# A minibinder for a DUF302 protein

The target is a DUF302 domain-containing protein from Rhodobacterales. Its binding site centres on a helix that mixes acidic and hydrophobic side chains, and extends over neighbouring strands, loops and helices.

Target sequence: MIRTLATIGAFALSGVAAQAQDAATVPFDGDVEDAAFAVETAIVNQGLVIDFVSHVGEMLTRTGADLGLGPSPVGEGAQIFVFCSAAVSREVMEANPMNVAHCPYGIFVAQIDGETLVGRRVYDDASMAPVNALLEGIIAEATE

Starting minibinder, 93 residues: GSESLSSVERRGNEIRFLIVAEAEDEDSGEEVRVAIEGKYDEDEEDIVEGRMRVNNKRVELSLDEIKDYIREIMEEYFGFETYEEMIRELERR

The predicted pose of the binder on its target:
Amino acid sequence: MIRTLATIGAFALSGVAAQAQDAATVPFDGDVEDAAFAVETAIVNQGLVIDFVSHVGEMLTRTGADLGLGPSPVGEGAQIFVFCSAAVSREVMEANPMNVAHCPYGIFVAQIDGETLVGRRVYDDASMAPVNALLEGIIAEATE
Amino acid sequence: GSESLSSVERRGNEIRFLIVAEAEDEDSGEEVRVAIEGKYDEDEEDIVEGRMRVNNKRVELSLDEIKDYIREIMEEYFGFETYEEMIRELERR
């Protein structure tokens, strides 16, 4: 009986964690503007060029007001830093040309349920492993 | 030293820019990595916000102190005399 309850509890927790696998996030100690600064710095430190910054939090805030909706679910300061790596993009597209669908890459900062997060998309295809590693490394630097 | 890297984003009259550099701490002699973010407001014709990190740790500095660092880098490393000149060059890159 006790053994059965412990097994069921572990299984349920594992199942819940698996449902959030499209994104990986790391808590950031600071506000969302500090997180954005740290992420931008980490990308530039890798020798990468930021192609575009999506101010998604401002967009959701503005359009939510226009449509009579609630506040941004990711905070008003949420941003997505969009960039490519010529070497990594070439590598993954040579391994599988359909990986063009995943370019460009991004790292986001957001405030969700009162927590400031730095996050990225997780690609489960093995041919995208170099991109997963690049994004993970940038986030690790930004959150150290 | 190492290379100084920069980025720039214009949003209307506000321009956010980032300067990264490796520098030497004058007191300890240790090499440190410095990142400075500034926001230039074209209507105010001045830097209106700034943040700085040294070795990935936020430092608490006044805006005036951050502006002093930006001016030093702008003049000594980039050779610009005004913020507008610096912004124009960063946007060209």

All structures and outcomes here are computed predictions, not measurements.

The binder lays four strands against the site, facing target Phe37, Glu40, Thr41 and Val44 on the central helix. Its first strand also reaches target Val53, His55 and Glu58. Each mutant is made from the best design so far and compared with it.

## The central helix and its flanks

Against the starting design, L18Y is predicted to lose on binding by a wide margin. Leu18, on the binder's second strand, rests against target Phe37, Glu40 and Val44. Tyrosine adds a hydrogen bond to Glu40 but leaves Val44, and binder Ser7, Arg16 and Ala35 lose contacts too. The larger ring probably disturbs the fit of the surrounding sheet.

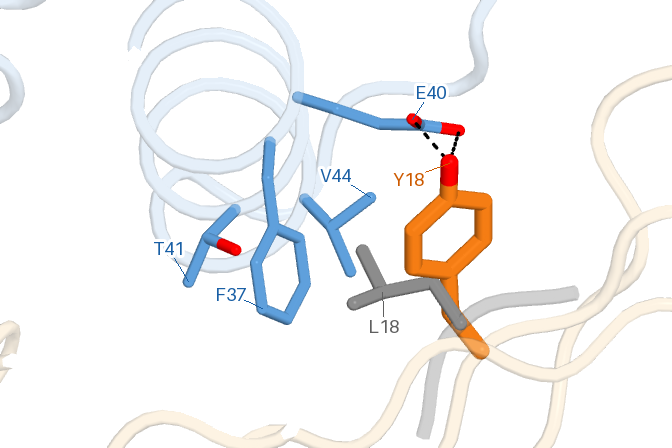
L18Y beside target Phe37, Glu40, Thr41 and Val44, with the old side chain gray, the new one orange and target residues blue. Dashes in these pictures mark polar contacts in a single prediction; the description keeps to bonds found in a majority of the models.

Given E9S/R11K, binding is expected to be greatly diminished. On the binder's first strand, Glu9 and Arg11 both hydrogen-bond to target His55, and Glu9 also lies against target Val53. Serine only grazes His55, while lysine keeps arginine's salt bridge to target Glu58 but lets go of the histidine. A looser hold on His55 is the likely cost, though the mutations cannot be judged separately.

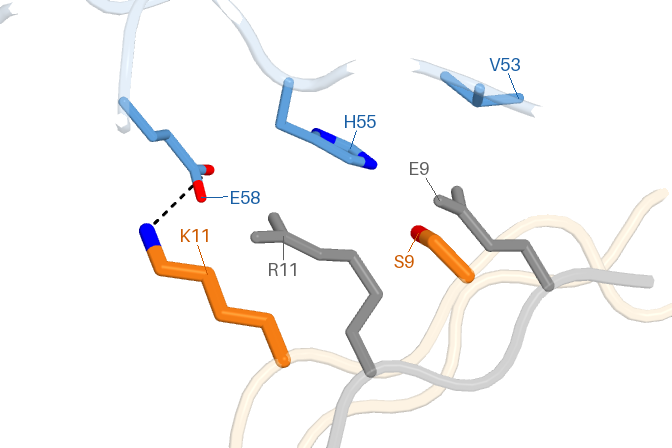
E9S/R11K with target Val53, His55 and Glu58.

L18N is a predicted regression from the starting design. Asparagine stays against target Phe37 and Glu40 and hydrogen-bonds to Thr41, but, like tyrosine, it gives up Val44. Both replacements suggest that a new hydrogen bond here does not repay the loss of leucine's hydrophobic fit.

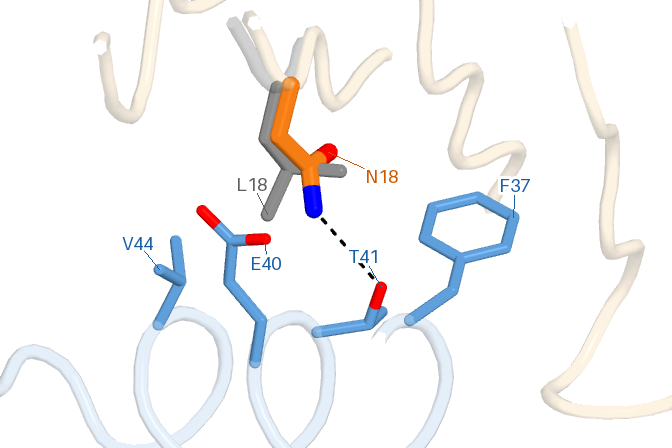
L18N with target Phe37, Glu40, Thr41 and Val44.

For modelled binding, R58W is strongly detrimental. Arg58, in a binder loop, forms a salt bridge with target Asp34. Tryptophan cannot supply that charge pairing, which may explain the loss, but its own placement is too uncertain to interpret.

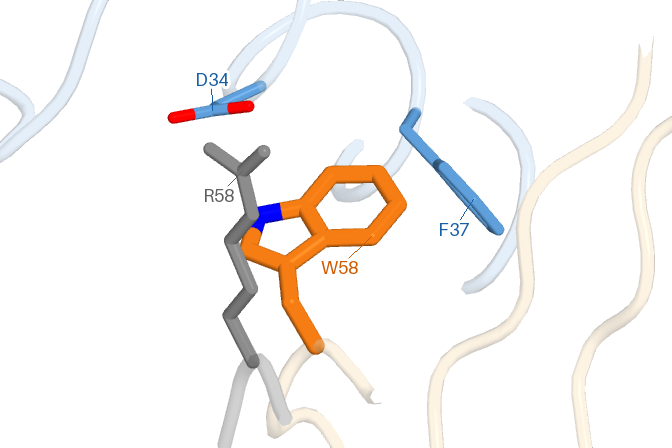
R58W with target Asp34 and Phe37.

The predicted affinity of the E37D mutant comes out about even. Binder Glu37, on the third strand, touches target Phe37 and sits near the like charge of target Glu40. The shorter aspartate keeps the ring contact and avoids that close approach, but binder Arg16 and Arg58 lose contacts. These effects may cancel, and glutamate is retained.

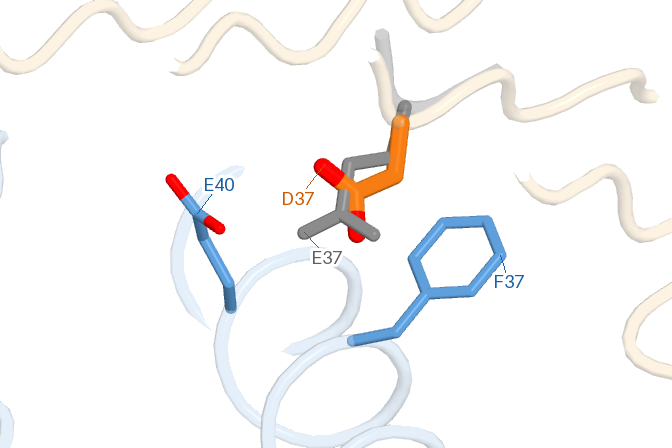
E37D with target Phe37 and Glu40.

## The histidine edge and the binder's loop

Relative to the starting design, E9W is predicted to bind far worse. The tryptophan cannot be placed reliably, so no new contacts explain the result. It does remove the carboxylate through which binder Glu9 hydrogen-bonds to target His55.

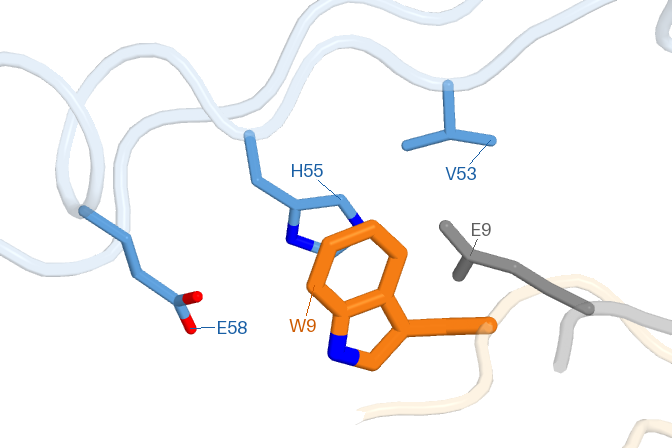
E9W with target Val53, His55 and Glu58.

Against the same design, R11V is expected to lose heavily on binding. Binder Arg11 reaches both His55 and Glu58 on the target, whereas the short, uncharged valine makes no lasting contact. Hydrogen bonds from binder Ser7 and Arg16 also disappear. The position appears to need a long polar side chain.

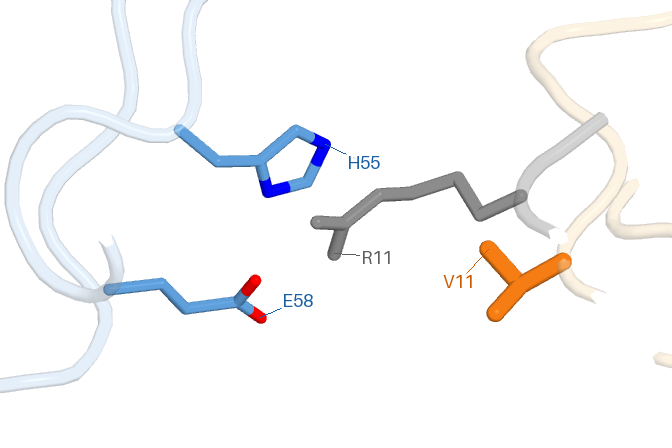
R11V with target His55 and Glu58.

With E9M/N56Q, binding is expected to be much weaker. The mutations replace binder Glu9, a partner of target His55, and the loop residue Asn56, which hydrogen-bonds to target Glu144 and the backbone of Glu141. Neither new side chain has a well-defined position, and the loss cannot be assigned to either alone.

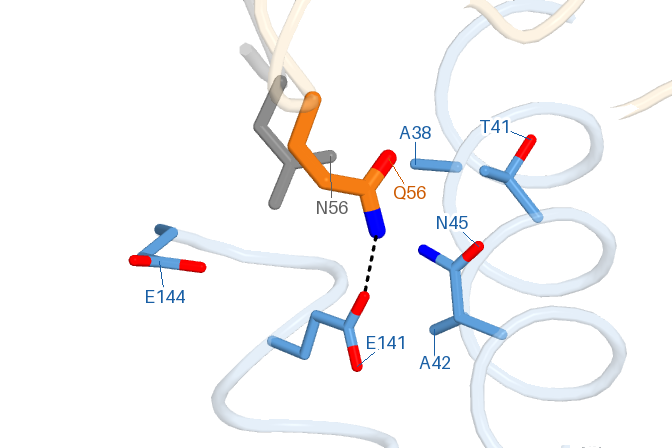
N56Q with target Ala38, Thr41, Ala42, Asn45, Glu141 and Glu144.

## Across the binder's sheet

R53M is a predicted improvement on the starting design. Arg53, on the binder's fourth strand, lies against target Phe37 without forming a salt bridge to the target. Methionine keeps that contact and adds target Thr41, which binder Leu18 now touches as well. A flexible, uncharged side chain seems better suited to this largely nonpolar patch. R53M is carried forward.

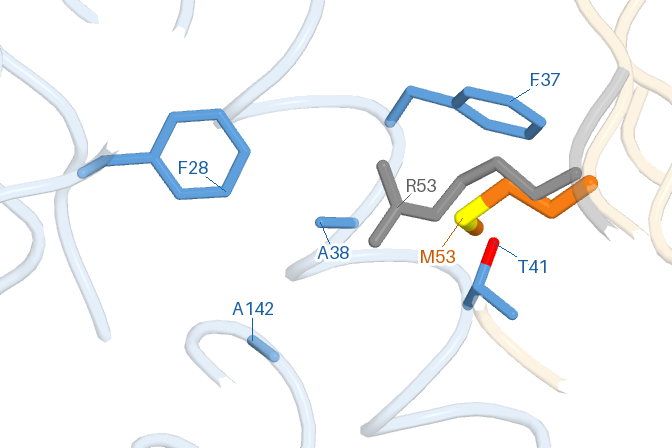
R53M with target Phe28, Phe37, Ala38, Thr41 and Ala142.

For computed binding, E9D is detrimental. Aspartate preserves the hydrogen bond to target His55 and the contact with Val53, but no longer nestles against the histidine. Binder Asn56 also loses its bond to the target Glu141 backbone. Since the charge is unchanged, glutamate's extra methylene group probably matters.

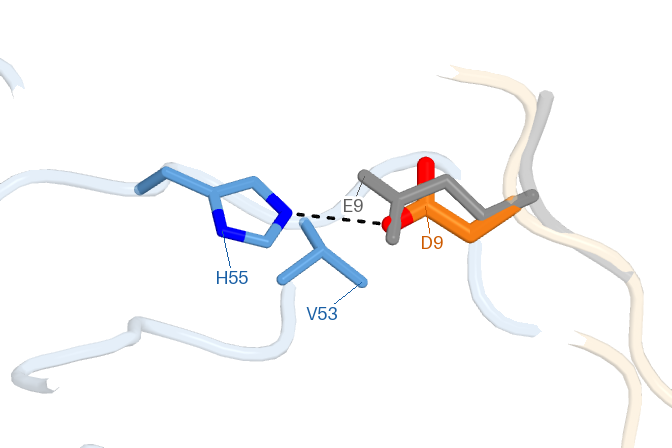
E9D with target Val53 and His55.

The predicted affinity of the R16K mutant comes out ahead of the best design so far. Arg16, on the binder's second strand, initially bonded to target Gln79 but by now has no stable partner, and lysine merely brushes target Glu40. Elsewhere, binder Met53 gains target Ala38, and binder Lys57 forms a salt bridge with target Asp29. The contacts at position 16 do not explain the gain, which may be indirect. R16K is kept alongside R53M.

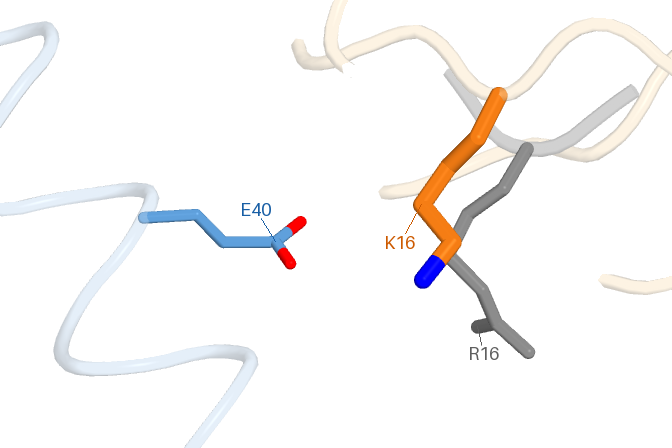
R16K with target Glu40.

## The first strand and the loop

Relative to the best design so far, S7I/N56Y is predicted to bind better. At binder position 7, neither serine nor isoleucine holds a consistent target contact in this background. In the loop, Asn56 bonds to the backbone of target Glu141 and Ala142. Tyrosine spreads across target Ala38, Thr41, Ala42, Glu141 and Ala142, hydrogen-bonding to Glu141 and the Ala42 backbone.

Nearby, binder Lys57 trades target Asp29 for the Glu144 backbone, while binder Ser6 and Val20 lose some packing. A ring bridging two target helices is the more plausible source of the gain, although no mutant isolates it. Both mutations are carried forward.

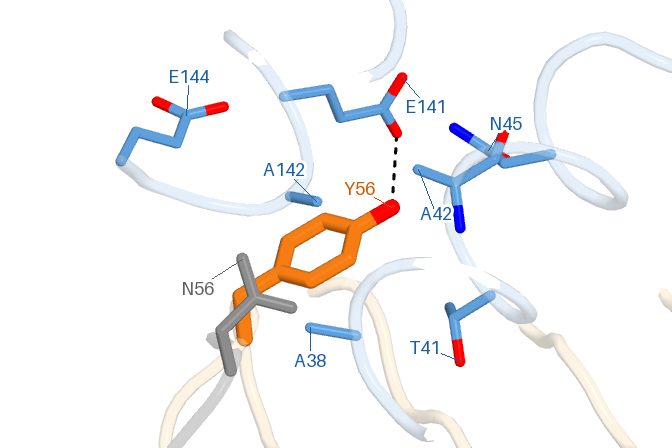
N56Y with target Ala38, Thr41, Ala42, Glu141 and Ala142.

Against this updated design, E9L is expected to lose on binding by a large margin. Leucine touches target Val53 and His55, as glutamate does, but cannot hydrogen-bond to the histidine. Packing alone appears insufficient here, even with a new bond between binder Tyr56 and target Asn45.

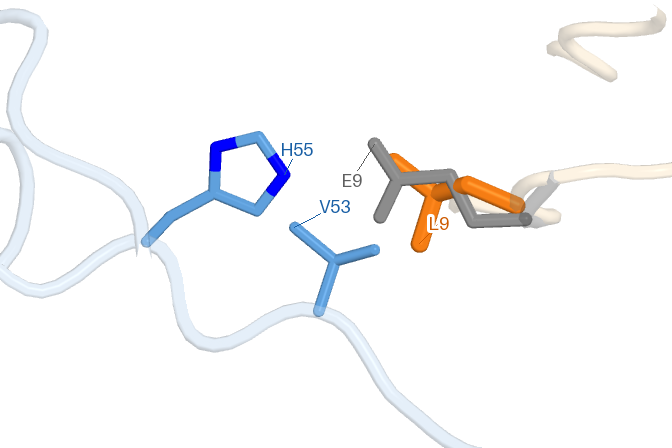
E9L with target Val53 and His55.

Given E9D/M52W, binding is expected to be diminished. Aspartate again keeps its hydrogen bond to target His55 while losing the packing against it. At position 52, on the binder's fourth strand, tryptophan only skims target Phe37, as methionine did. The outcome resembles that of E9D alone, with no sign that the larger ring compensates.

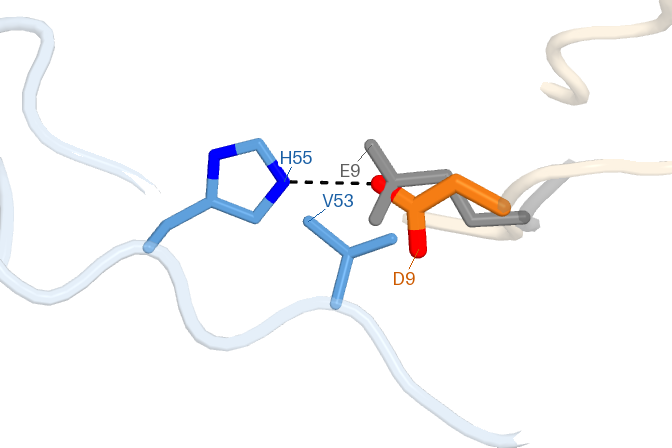
E9D, from the E9D/M52W mutant, with target Val53 and His55.

E9W/Y56K is a predicted step back from the best design so far. Tryptophan here settles against target Val53 and His55, without the hydrogen bond. Lysine forms a salt bridge with target Glu144 and bonds to the Glu141 backbone, but surrenders tyrosine's broad packing. Either mutation could be responsible, and new salt bridges from binder Lys16 and Arg51 do not make up the difference.

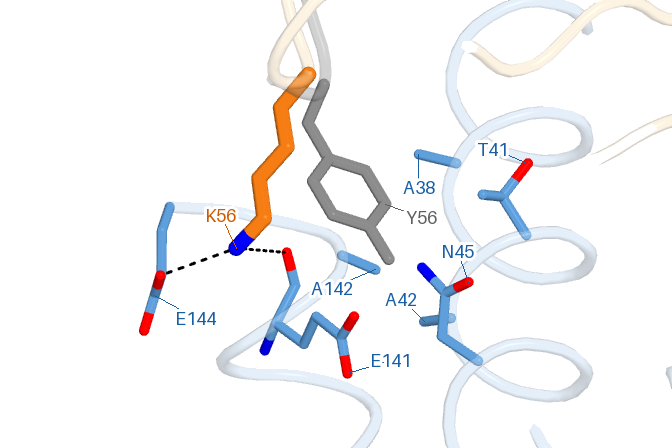
Y56K with target Ala38, Thr41, Ala42, Glu141, Ala142 and Glu144.

For modelled binding, V8N is detrimental. Val8, on the binder's first strand, leans on target Glu40. Asparagine hydrogen-bonds to that residue and reaches target Ile50, but binder Leu18 loses its own contact with Glu40. The new bond may not cover that disturbance and the cost of stripping water from an amide.

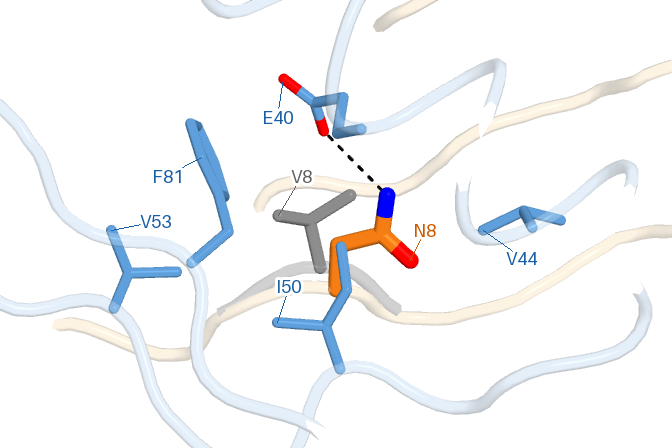
V8N with target Glu40, Val44, Ile50, Val53 and Phe81.

The predicted affinity of the K57R mutant comes out roughly level. Lys57, in the binder's loop, hydrogen-bonds to the backbone of target Glu144, whereas arginine finds no regular partner. That bond therefore seems to contribute little. Lysine stays.

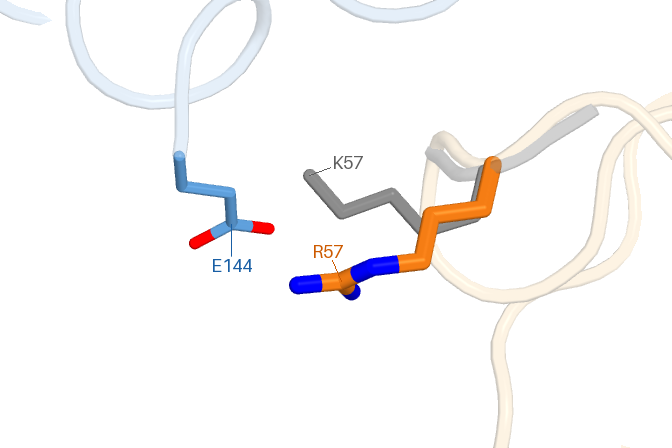
K57R with target Glu144.

## Around the target's Phe37

Relative to the best design so far, R51M is expected to bind about the same. Arg51, on the binder's fourth strand, pairs with target Asp34 and lies against Phe37. Methionine loses the salt bridge, keeps the ring contact and adds packing against target Glu33. The exchange appears balanced, and arginine is retained.

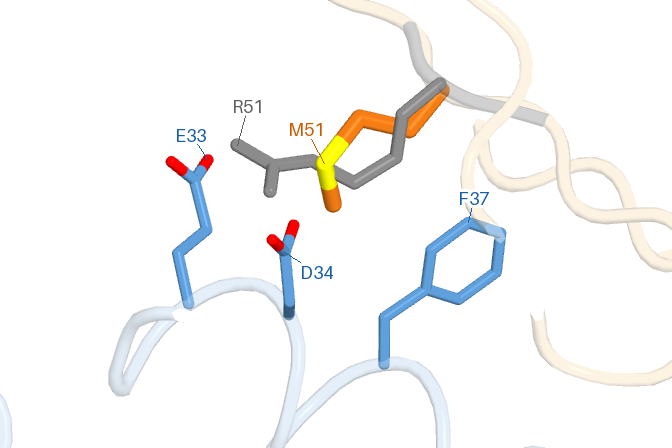
R51M with target Glu33, Asp34 and Phe37.

Against the best design so far, A35E is predicted to lose heavily on binding. Ala35, on the binder's third strand, sits against target Phe37 and Thr41. Glutamate touches the same residues, but binder Met53 and Tyr56 both lose target Ala38, and Tyr56 also loses Thr41. A larger, charged side chain probably crowds this snug spot on an already acidic helix.

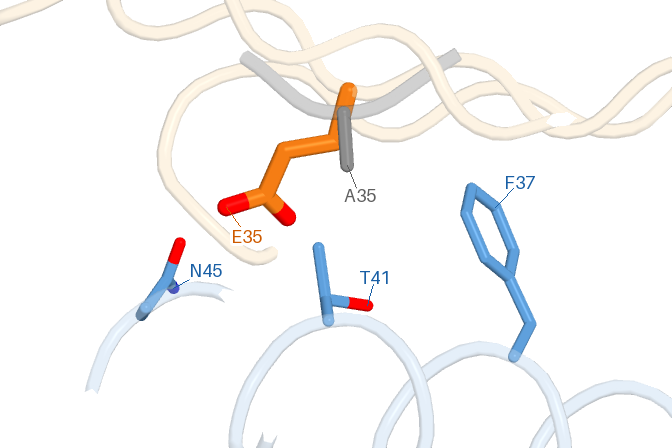
A35E with target Phe37, Thr41 and Asn45.

## What the target wants from a binder

The best design overall carries S7I/R16K/R53M/N56Y. It is predicted to bind far better than the starting design, and its interface is modelled with confidence.

Final sequence: GSESLSIVERRGNEIKFLIVAEAEDEDSGEEVRVAIEGKYDEDEEDIVEGRMMVNYKRVELSLDEIKDYIREIMEEYFGFETYEEMIRELERR

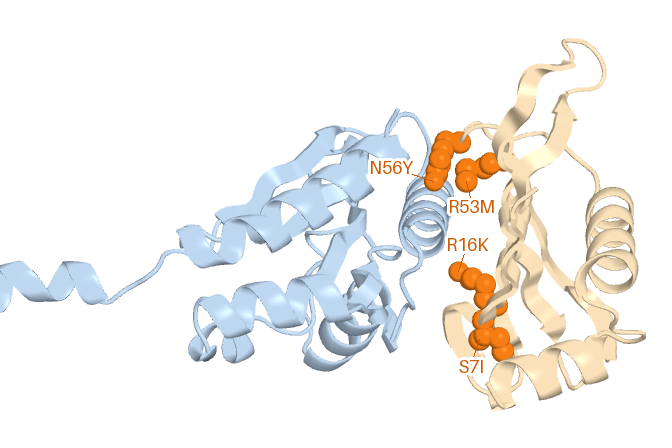
The final complex, with the target pale blue, the binder pale orange and the side chains changed by S7I/R16K/R53M/N56Y as orange spheres.

The predictions favor uncharged, closely fitting side chains over the central helix. Binder Leu18 covers target Phe37 and Val44, a small Ala35 sits over Phe37 and Thr41, and a flexible Met53 extends the packing to target Ala38. Binder Tyr56 links this patch to target Glu141 and Ala142, though its benefit is seen only together with Ile7. Lysine is preferred to arginine at binder position 16, for reasons the contacts leave unclear.

At the edges, the predictions favor long, charged side chains with specific partners: binder Glu9 for target His55, binder Arg11 for target His55 and Glu58, and binder Arg58 for target Asp34. Binder positions 37, 51 and 57 tolerate the one substitution tried at each.

The changes to avoid, on these predictions, are shortening binder Glu9 or Arg11, removing their hydrogen bonds to the histidine, and replacing binder Arg58 with a bulky neutral ring. Polar or charged groups at binder positions 8, 18 and 35 are also disfavored, even where they make a new hydrogen bond.